Engineer: How does a nanobody grip a surface where aromatic rings, which need cover from water, lie among polar groups that need hydrogen-bond partners? That is the problem at this site on the CSON014215 protein of Culicoides sonorensis.

The target sequence is: MFLNKEARAEIVGPTVKYLTPGSTLKLICRVLQSTEKTAYIFWYHNNRMINYDMDRGINVSTEADFHNSELTILHANKEHSGNYTCVPQNSQPASTIVHIFKEVIFSESIQLLSKQVIAENVK

The starting nanobody is: QVQLQESGGGLEQPGGSLRLSCATSGVLSSLDVVGWYRQAPGKQRELVATFTPGSRPRYADFVEGRFTISRDNAKNTVYLQMNGLRPEDTAVYYCHAVRADRGRPTVYSYWGQGTQVTVSS

In silico complex, binder last:
């Protein structure tokens, strides 16, 4: 069996995403440069596998050819912050970091002084 | 570690049937993916059928409705019912199982030794 070292996952969009509480979190994993059909795509939030967490409001929808998988969380909250990893069969995984917190109104220079205020003002 | 042992291969005529079995050494319901692959001489190993808990089985296009994957959790056994056999189905058939670690993004893959299926005209 030949392992395709060039096959890799990609999570569409930036490697760091920012959301406000109550927003919909949507992540799309694509499998690139695969020469074989894959049998699975697993999702992890931090170190927890979340493919079977529908009862926790996490919906994973994977296309029949396993080249795309969509993770959806409606009404995302602070507990959904963290690292999300997509792990397809025989492919390099991909990760993105999601930060969920109240809107930051002004520049980067204010961030250091107001981080505590941002965390306390989650709506 | 999961061990897989296939059985049920053999010689058959075109249009015939075989049922392959794969005994697992652990609890079958704890595995995240089970499936069958095949490899004919000089060809790459290819997916035949796969089964994920909570989902319908999926089949390669060449199966064309002729094969059915199933499982018996009480016996920790996965099956492949093969009907309408054709000479091009001649291959070594491998059982495959996958366990995704619940505590880190690591996936463990297990293979059986294979069972020969030969379909001769």
């Amino acid at each position: 069996m030949f392992l395709n070292k060039e096959a890799r996952a990609e999570i569409v969009g930036p490697t760091v995403k920012y959301l406000t509480p109550g927003s919909t979190l949507k992540l799309i994993c694509r499998v690139l440069q695969s020469t074989e059909k894959t049998a699975y795509i697993f999702w992890y939030h931090n170190n927890r596998m979340i493919n079977y967490d529908m009862d926790r409001g996490i919906n994973v929808s994977t296309e029949a050819d396993f080249h795309n998988s969509e993770l959806t969380i409606l009404h995302a909250n602070k507990e959904h912050s963290g690292n999300y990893t997509c792990v397809p069969q025989n492919s390099q995984p991909a990760s993105t970091i999601v930060h969920i917190f109240k809107e930051v109104i002004f520049s980067e220079s204010i961030q250091l002084l107001s981080k505590q205020v941002i965390a306390e003002n989650v709506k | 570690q999961v061990q897989l042992q296939e059985s049920g291969g053999g010689l058959e005529q075109p249009g015939g049937s075989l049922r392959l079995s794969c005994a697992t050494s652990g609890v079958l319901s704890s595995l995240d993916v089970v499936g069958w692959y095949r490899q004919a001489p000089g060809k790459q190993r290819e997916l035949v059928a796969t089964f994920t808990p909570g989902s319908r089985p999926r089949y390669a296009d060449f199966v064309e409705g002729r094969f059915t994957i199933s499982r018996d959790n009480a016996k920790n056994t996965v099956y492949l019912q093969m009907n309408g056999l054709r000479p091009e189905d001649t291959a070594v058939y491998y059982c495959h199982a996958v366990r995704a670690d619940r505590g880190r993004p690591t996936v463990y893959s297990y293979w059986g030794q294979g069972t020969q299926v030969t379909v001769s005209s």

Analyst: The structures and outcomes here are all computed, so they predict binding rather than measure it. Numbering is sequential along each chain, with no antibody scheme. Initially, the nanobody's CDR3 loop lies across the target's Tyr40, Phe42, Tyr44 and Met49, CDR1 helps cover Tyr40 and Phe42, and CDR2 reaches Phe66.

Engineer: Take T52I+R102W first. The nanobody's Thr52, in CDR2, has no steady contact, while Arg102, in CDR3, rests on the target's Met49.

Analyst: The modelled interface deteriorates sharply, and no reliable pose emerges. Either larger hydrophobic side chain may fit poorly, but their effects cannot be separated.

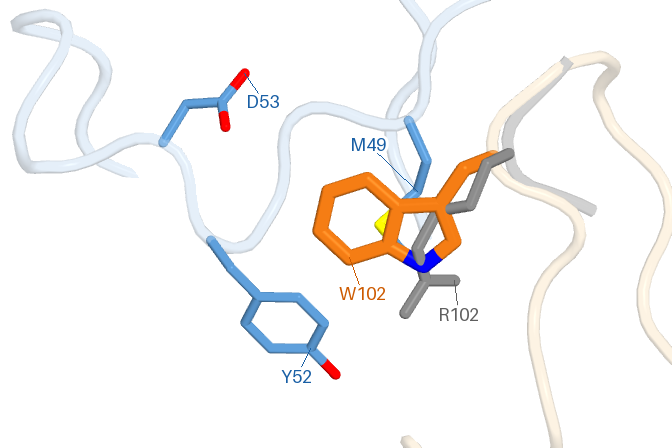
R102W is shown near the target's Met49, Tyr52 and Asp53, with the old side chain gray, the new one orange and target residues blue. Dashes in these pictures mark polar contacts in a single prediction; some don't hold up in repeat predictions, and the text doesn't count them.

Engineer: What about D32N+D101N? Asp32, in CDR1, lies against the target's Phe42, and Asp101, in CDR3, has a backbone hydrogen bond with its Tyr44.

Analyst: There is a large deterioration, with the nanobody's placement uncertain. Both mutations preserve shape but remove negative charge, so charge or hydrogen-bonding pattern may matter.

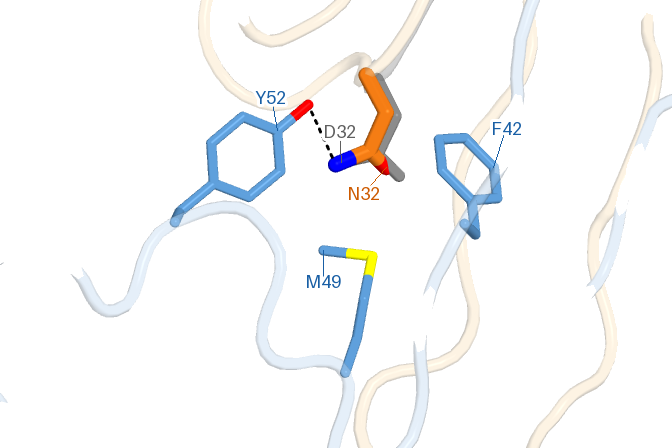
D32N appears with the target's Phe42, Met49 and Tyr52.

Engineer: And V98R? This CDR3 valine sits against the target's Tyr40 and Phe42.

Analyst: The modelled interface deteriorates badly and has no dependable pose. A long, charged side chain probably cannot fit where compact valine meets the rings.

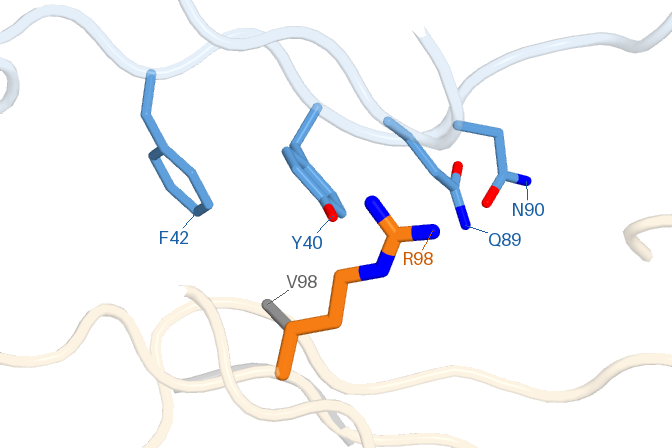
V98R is laid onto the earlier design's pose beside the target's Tyr40, Phe42, Gln89 and Asn90.

Engineer: D32T+R104L changes the aspartate on the target's Phe42 and a CDR3 arginine with backbone hydrogen bonds to its Tyr44 and Asn47.

Analyst: The deterioration is severe, leaving no trustworthy arrangement. Leucine could in principle keep backbone bonds, which casts some suspicion on position 32, though neither mutation is isolated.

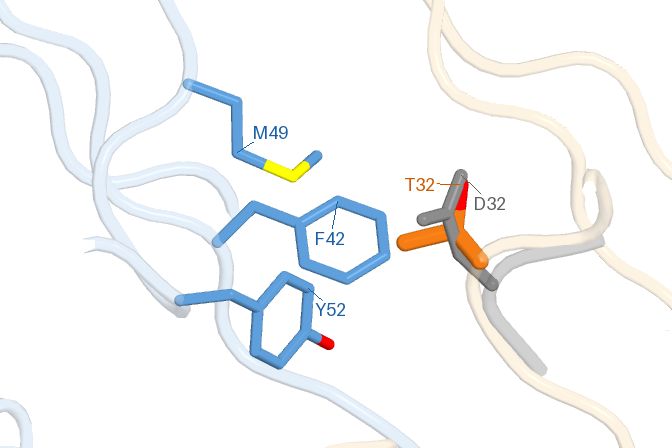
D32T is drawn with the target's Phe42, Met49 and Tyr52.

Engineer: How does R58I+T106W fare? Arg58, in CDR2, bonds to the target's backbone at Glu63 and Ala64 and leans on Phe66. Thr106, in CDR3, grazes the target's Tyr44.

Analyst: The modelled interface is essentially unchanged. Ile58 keeps the contact with Phe66 without the hydrogen bonds, and Trp106 gains a backbone bond with Tyr44. The changes may offset each other or both matter little. Neither is kept.

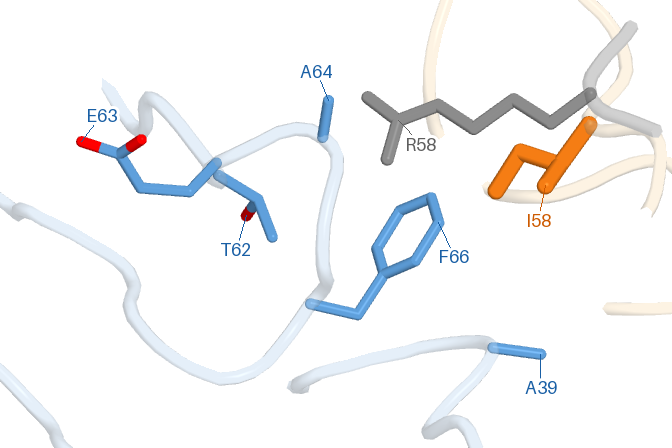
R58I is shown among the target's Ala39, Thr62, Glu63, Ala64 and Phe66.

Engineer: What does S109Q do? This CDR3 serine has no consistent partner on the target.

Analyst: It improves the modelled interface. Gln109 hydrogen-bonds to the target's Tyr40, Gln89 and Asn90 and also lies against Tyr40. Its longer side chain, ending in an amide that donates and accepts hydrogen bonds, apparently spans a gap that serine cannot. This becomes the best design so far.

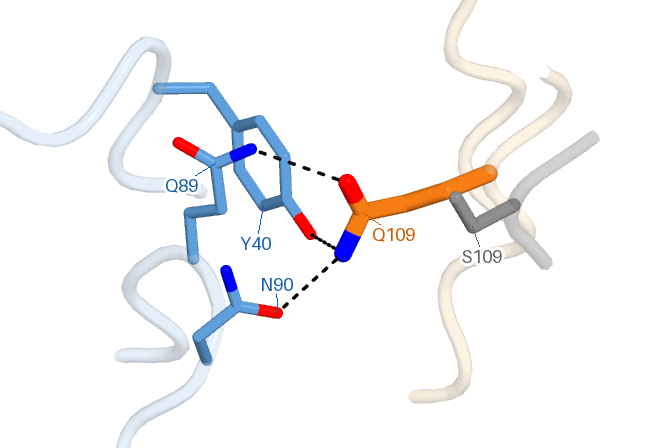
S109Q appears beside the target's Tyr40, Gln89 and Asn90.

Engineer: On that background, consider S55R+D101E. Ser55, in CDR2, makes no lasting contact, and Asp101 has its backbone bond with the target's Tyr44.

Analyst: The modelled interface improves, and both mutations carry forward. Arg55 brushes the target's Val60 and Thr62, and Glu101 preserves the Tyr44 bond. The nanobody's Arg102 gains a backbone-to-backbone bond with the target's Met49 and a contact with Tyr52. CDR3 may be seated better, but neither mutation can be credited alone.

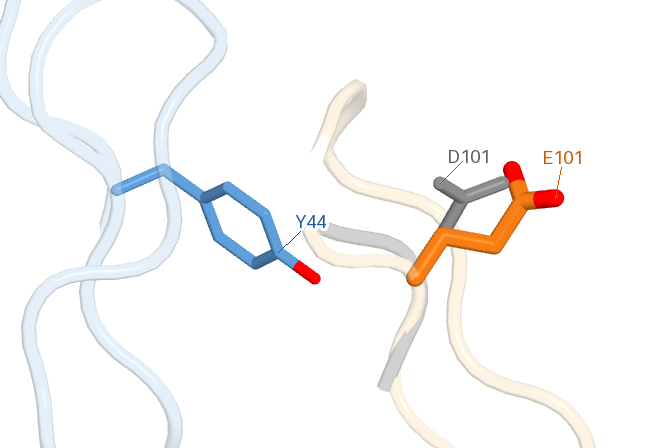
D101E is drawn with the target's Tyr44.

Engineer: Next is T52V+R58G. The nanobody's Thr52 now just reaches the target's Tyr52, while Arg58 rests on the target's Ala64 and Phe66.

Analyst: The modelled interface deteriorates greatly. Gly58 loses contact, although Val52 meets the target's Phe66 and the nanobody's Asp32 settles against the target's Tyr52. Since isoleucine at 58 was tolerated in an earlier pair, lost bulk or glycine's flexibility could be responsible. So could losing the Thr52 hydroxyl.

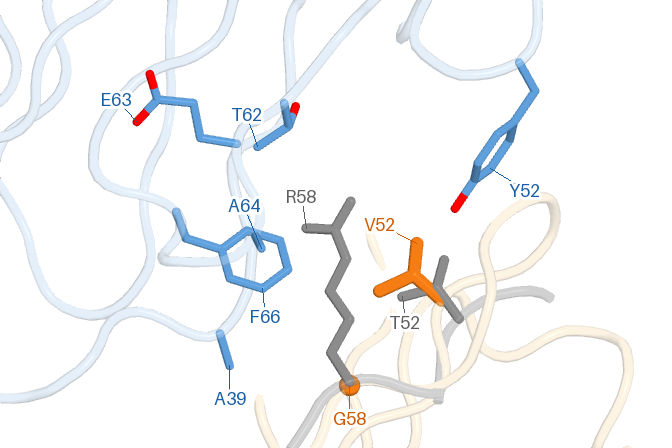
R58G and T52V are shown with the target's Ala39, Tyr52, Thr62, Glu63, Ala64 and Phe66.

Engineer: What happens with V107T? This CDR3 valine nestles against the target's Tyr40, Phe42 and Val87.

Analyst: A steep deterioration follows. Thr107 hydrogen-bonds to Tyr40 and still touches Phe42, but no longer packs against Tyr40 or Val87. Threonine has nearly valine's shape, so the likely cost is putting a hydroxyl into a hydrophobic patch, which the new bond does not repay.

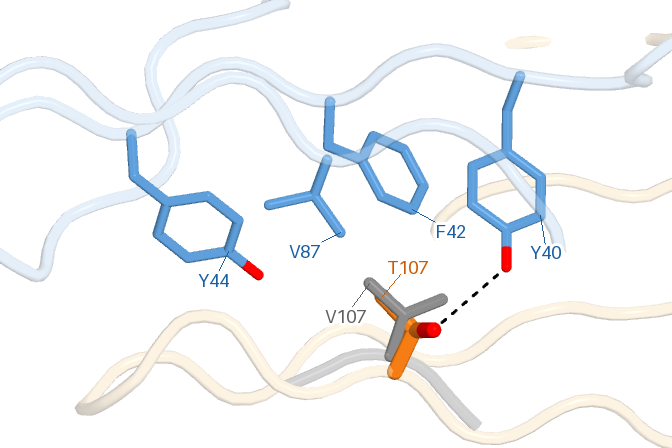
V107T appears among the target's Tyr40, Phe42, Tyr44 and Val87.

Engineer: And the reverse exchange next door, T106V? Thr106 only skims the target's Tyr44.

Analyst: The modelled interface holds about level. Val106 makes the same glancing contact, while the nanobody's Pro105 slips off the target's Asn47. Polarity seems to matter little at this peripheral position, and threonine stays.

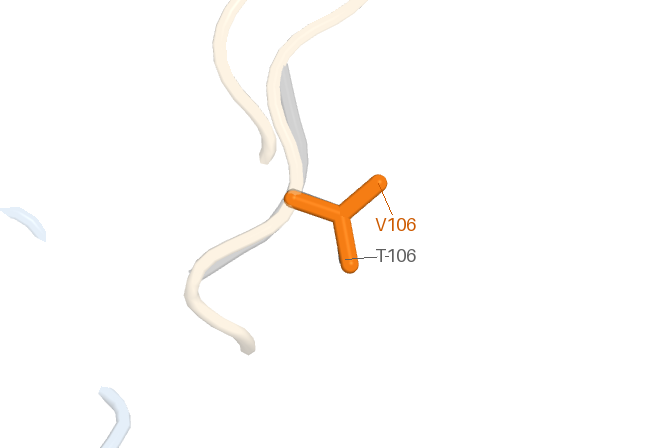
T106V is shown with no target residue close enough to draw.

Engineer: V107P returns to the valine on the target's Tyr40, Phe42 and Val87.

Analyst: The modelled interface deteriorates drastically, with no convincing pose. Proline is nonpolar, but it restricts the backbone and lacks an amide hydrogen. Together with the threonine result, this suggests the position needs both valine's shape and its hydrophobicity.

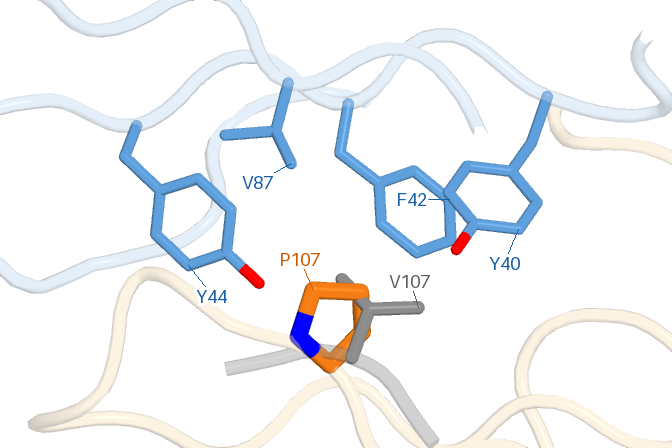
V107P is drawn with the target's Tyr40, Phe42, Tyr44 and Val87.

Engineer: What about D32N alone? In the best design so far, Asp32 touches the target's Phe42 and hydrogen-bonds to its Tyr52.

Analyst: Even alone, it brings a large deterioration. Asn32 stays on Phe42 but loses the Tyr52 bond. The nanobody's Arg102 lets go of the target's Met49 and Tyr52, although Ala100 picks up Met49. The carboxylate, a stronger acceptor than an amide, may help organize this corner of the interface.

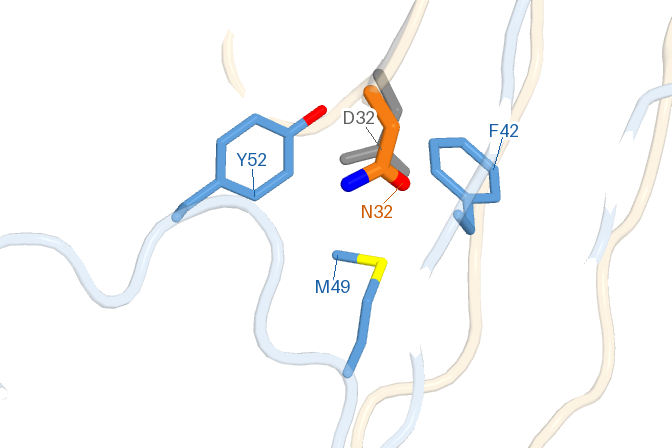
D32N is shown near the target's Phe42, Met49 and Tyr52.

Engineer: D32Y+R55K replaces that same aspartate and the arginine that brushes the target's Val60 and Thr62.

Analyst: The modelled interface deteriorates heavily, and the pose is unresolved. Lysine keeps the charge at a light contact, so losing the carboxylate for a bulky ring is the likelier cause, though that is an inference.

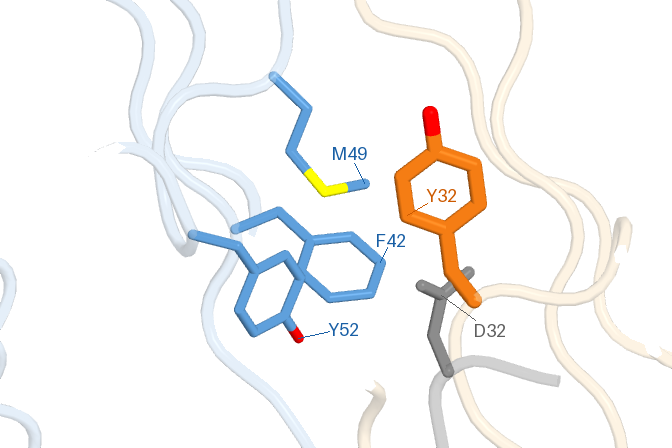
D32Y appears beside the target's Phe42, Met49 and Tyr52.

Engineer: And D32G+R104K? Asp32 meets the target's Phe42 and Tyr52, and Arg104 has backbone bonds with its Tyr44 and Asn47.

Analyst: The deterioration is again large, without a credible pose. Glycine offers neither packing nor a carboxylate, which fits the other mutants at 32, but Lys104 may contribute.

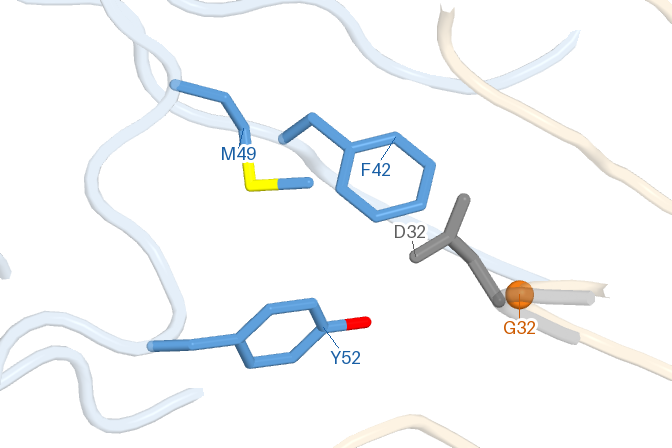
D32G is laid onto the earlier design's pose with the target's Phe42, Met49 and Tyr52.

Engineer: Now P53R+G103Y. Pro53, in CDR2, has no steady contact, and Gly103, in CDR3, lightly touches the target's Asn47.

Analyst: Here the modelled interface improves. Arg53 lies against the target's Tyr52, and Tyr103 hydrogen-bonds to its Arg48. The nanobody's Arg55 and Arg58 also gain bonds to the target's backbone at Val60 and Ala39, respectively. Longer side chains seem to extend the rim of the interface, though their shares are unknown. Both join the best design so far.

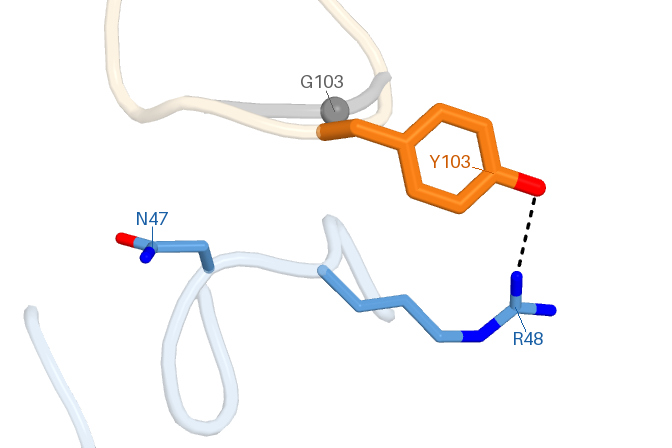
G103Y is drawn with the target's Asn47 and Arg48.

Engineer: What of V98L+A100K? In CDR3, Val98 covers the target's Tyr40 and Phe42, and Ala100 touches Phe42.

Analyst: The modelled interface deteriorates markedly, and no pose can be trusted. Both mutations add bulk against the rings and lysine adds charge, so crowding is plausible, as with V98R.

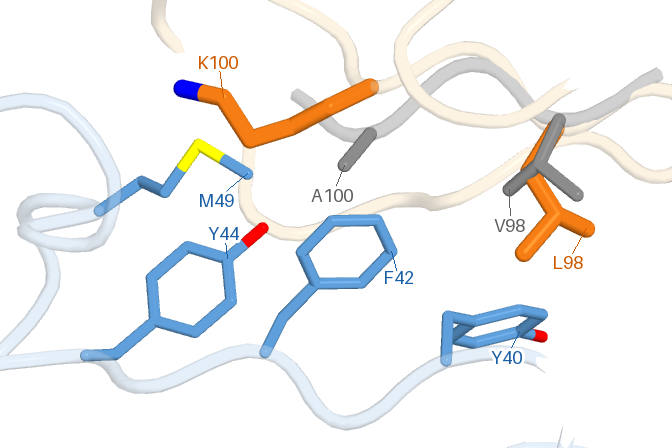
V98L and A100K are laid onto the earlier design's pose among the target's Tyr40, Phe42, Tyr44 and Met49.

Engineer: How about R55D+R102E? Arg55 bonds to the target's Val60 backbone. Arg102 pairs backbones with the target's Met49 and packs against Met49 and Tyr52.

Analyst: The modelled interface deteriorates, though less dramatically. Glu102 keeps the backbone bond and forms a salt bridge with the target's Arg48, but gives up the packing, and Asp55 loses contact. The nanobody's Gln109 also stops packing against the target's Tyr40. The salt bridge apparently cannot make up for these losses.

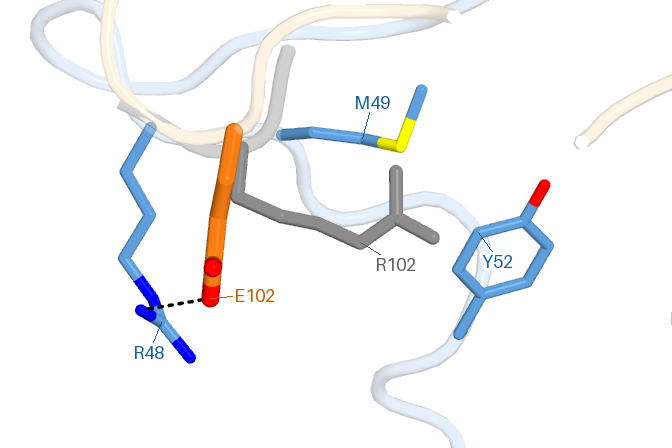
R102E is shown near the target's Arg48, Met49 and Tyr52.

Engineer: Which design comes out best, and what does this target want?

Analyst: It carries P53R+S55R+D101E+G103Y+S109Q, and its modelled interface is confidently placed and greatly improved over the start.

Its sequence is: QVQLQESGGGLEQPGGSLRLSCATSGVLSSLDVVGWYRQAPGKQRELVATFTRGRRPRYADFVEGRFTISRDNAKNTVYLQMNGLRPEDTAVYYCHAVRAERYRPTVYQYWGQGTQVTVSS

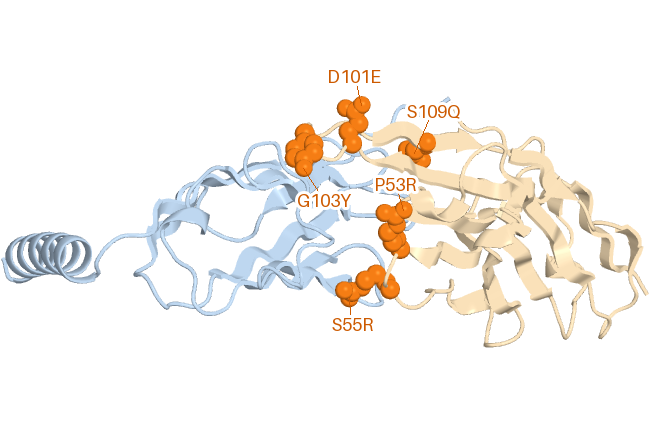
The whole final complex shows the target in pale blue and the nanobody in pale orange, with side chains that differ from the start as orange spheres.

Analyst: The predictions favor compact, nonpolar nanobody residues over the target's Tyr40 and Phe42: Val107 most clearly, along with Val98 and probably Ala100. They favor aspartate at nanobody position 32, beside the target's Phe42 and Tyr52, and a CDR3 backbone able to bond with the target's Tyr44, Asn47 and Met49.

Around that core, they favor long side chains with polar tips. Gln109, reaching the target's Tyr40, Gln89 and Asn90, has the clearest support. The nanobody's Arg53, Arg55, Glu101 and Tyr103 are supported only through paired mutations, as is keeping Arg102 and a substantial side chain at 58. Position 106 appears permissive.

They disfavor added bulk, polarity or proline over the central rings, removing the carboxylate at 32, and trading packing for a new hydrogen bond or salt bridge.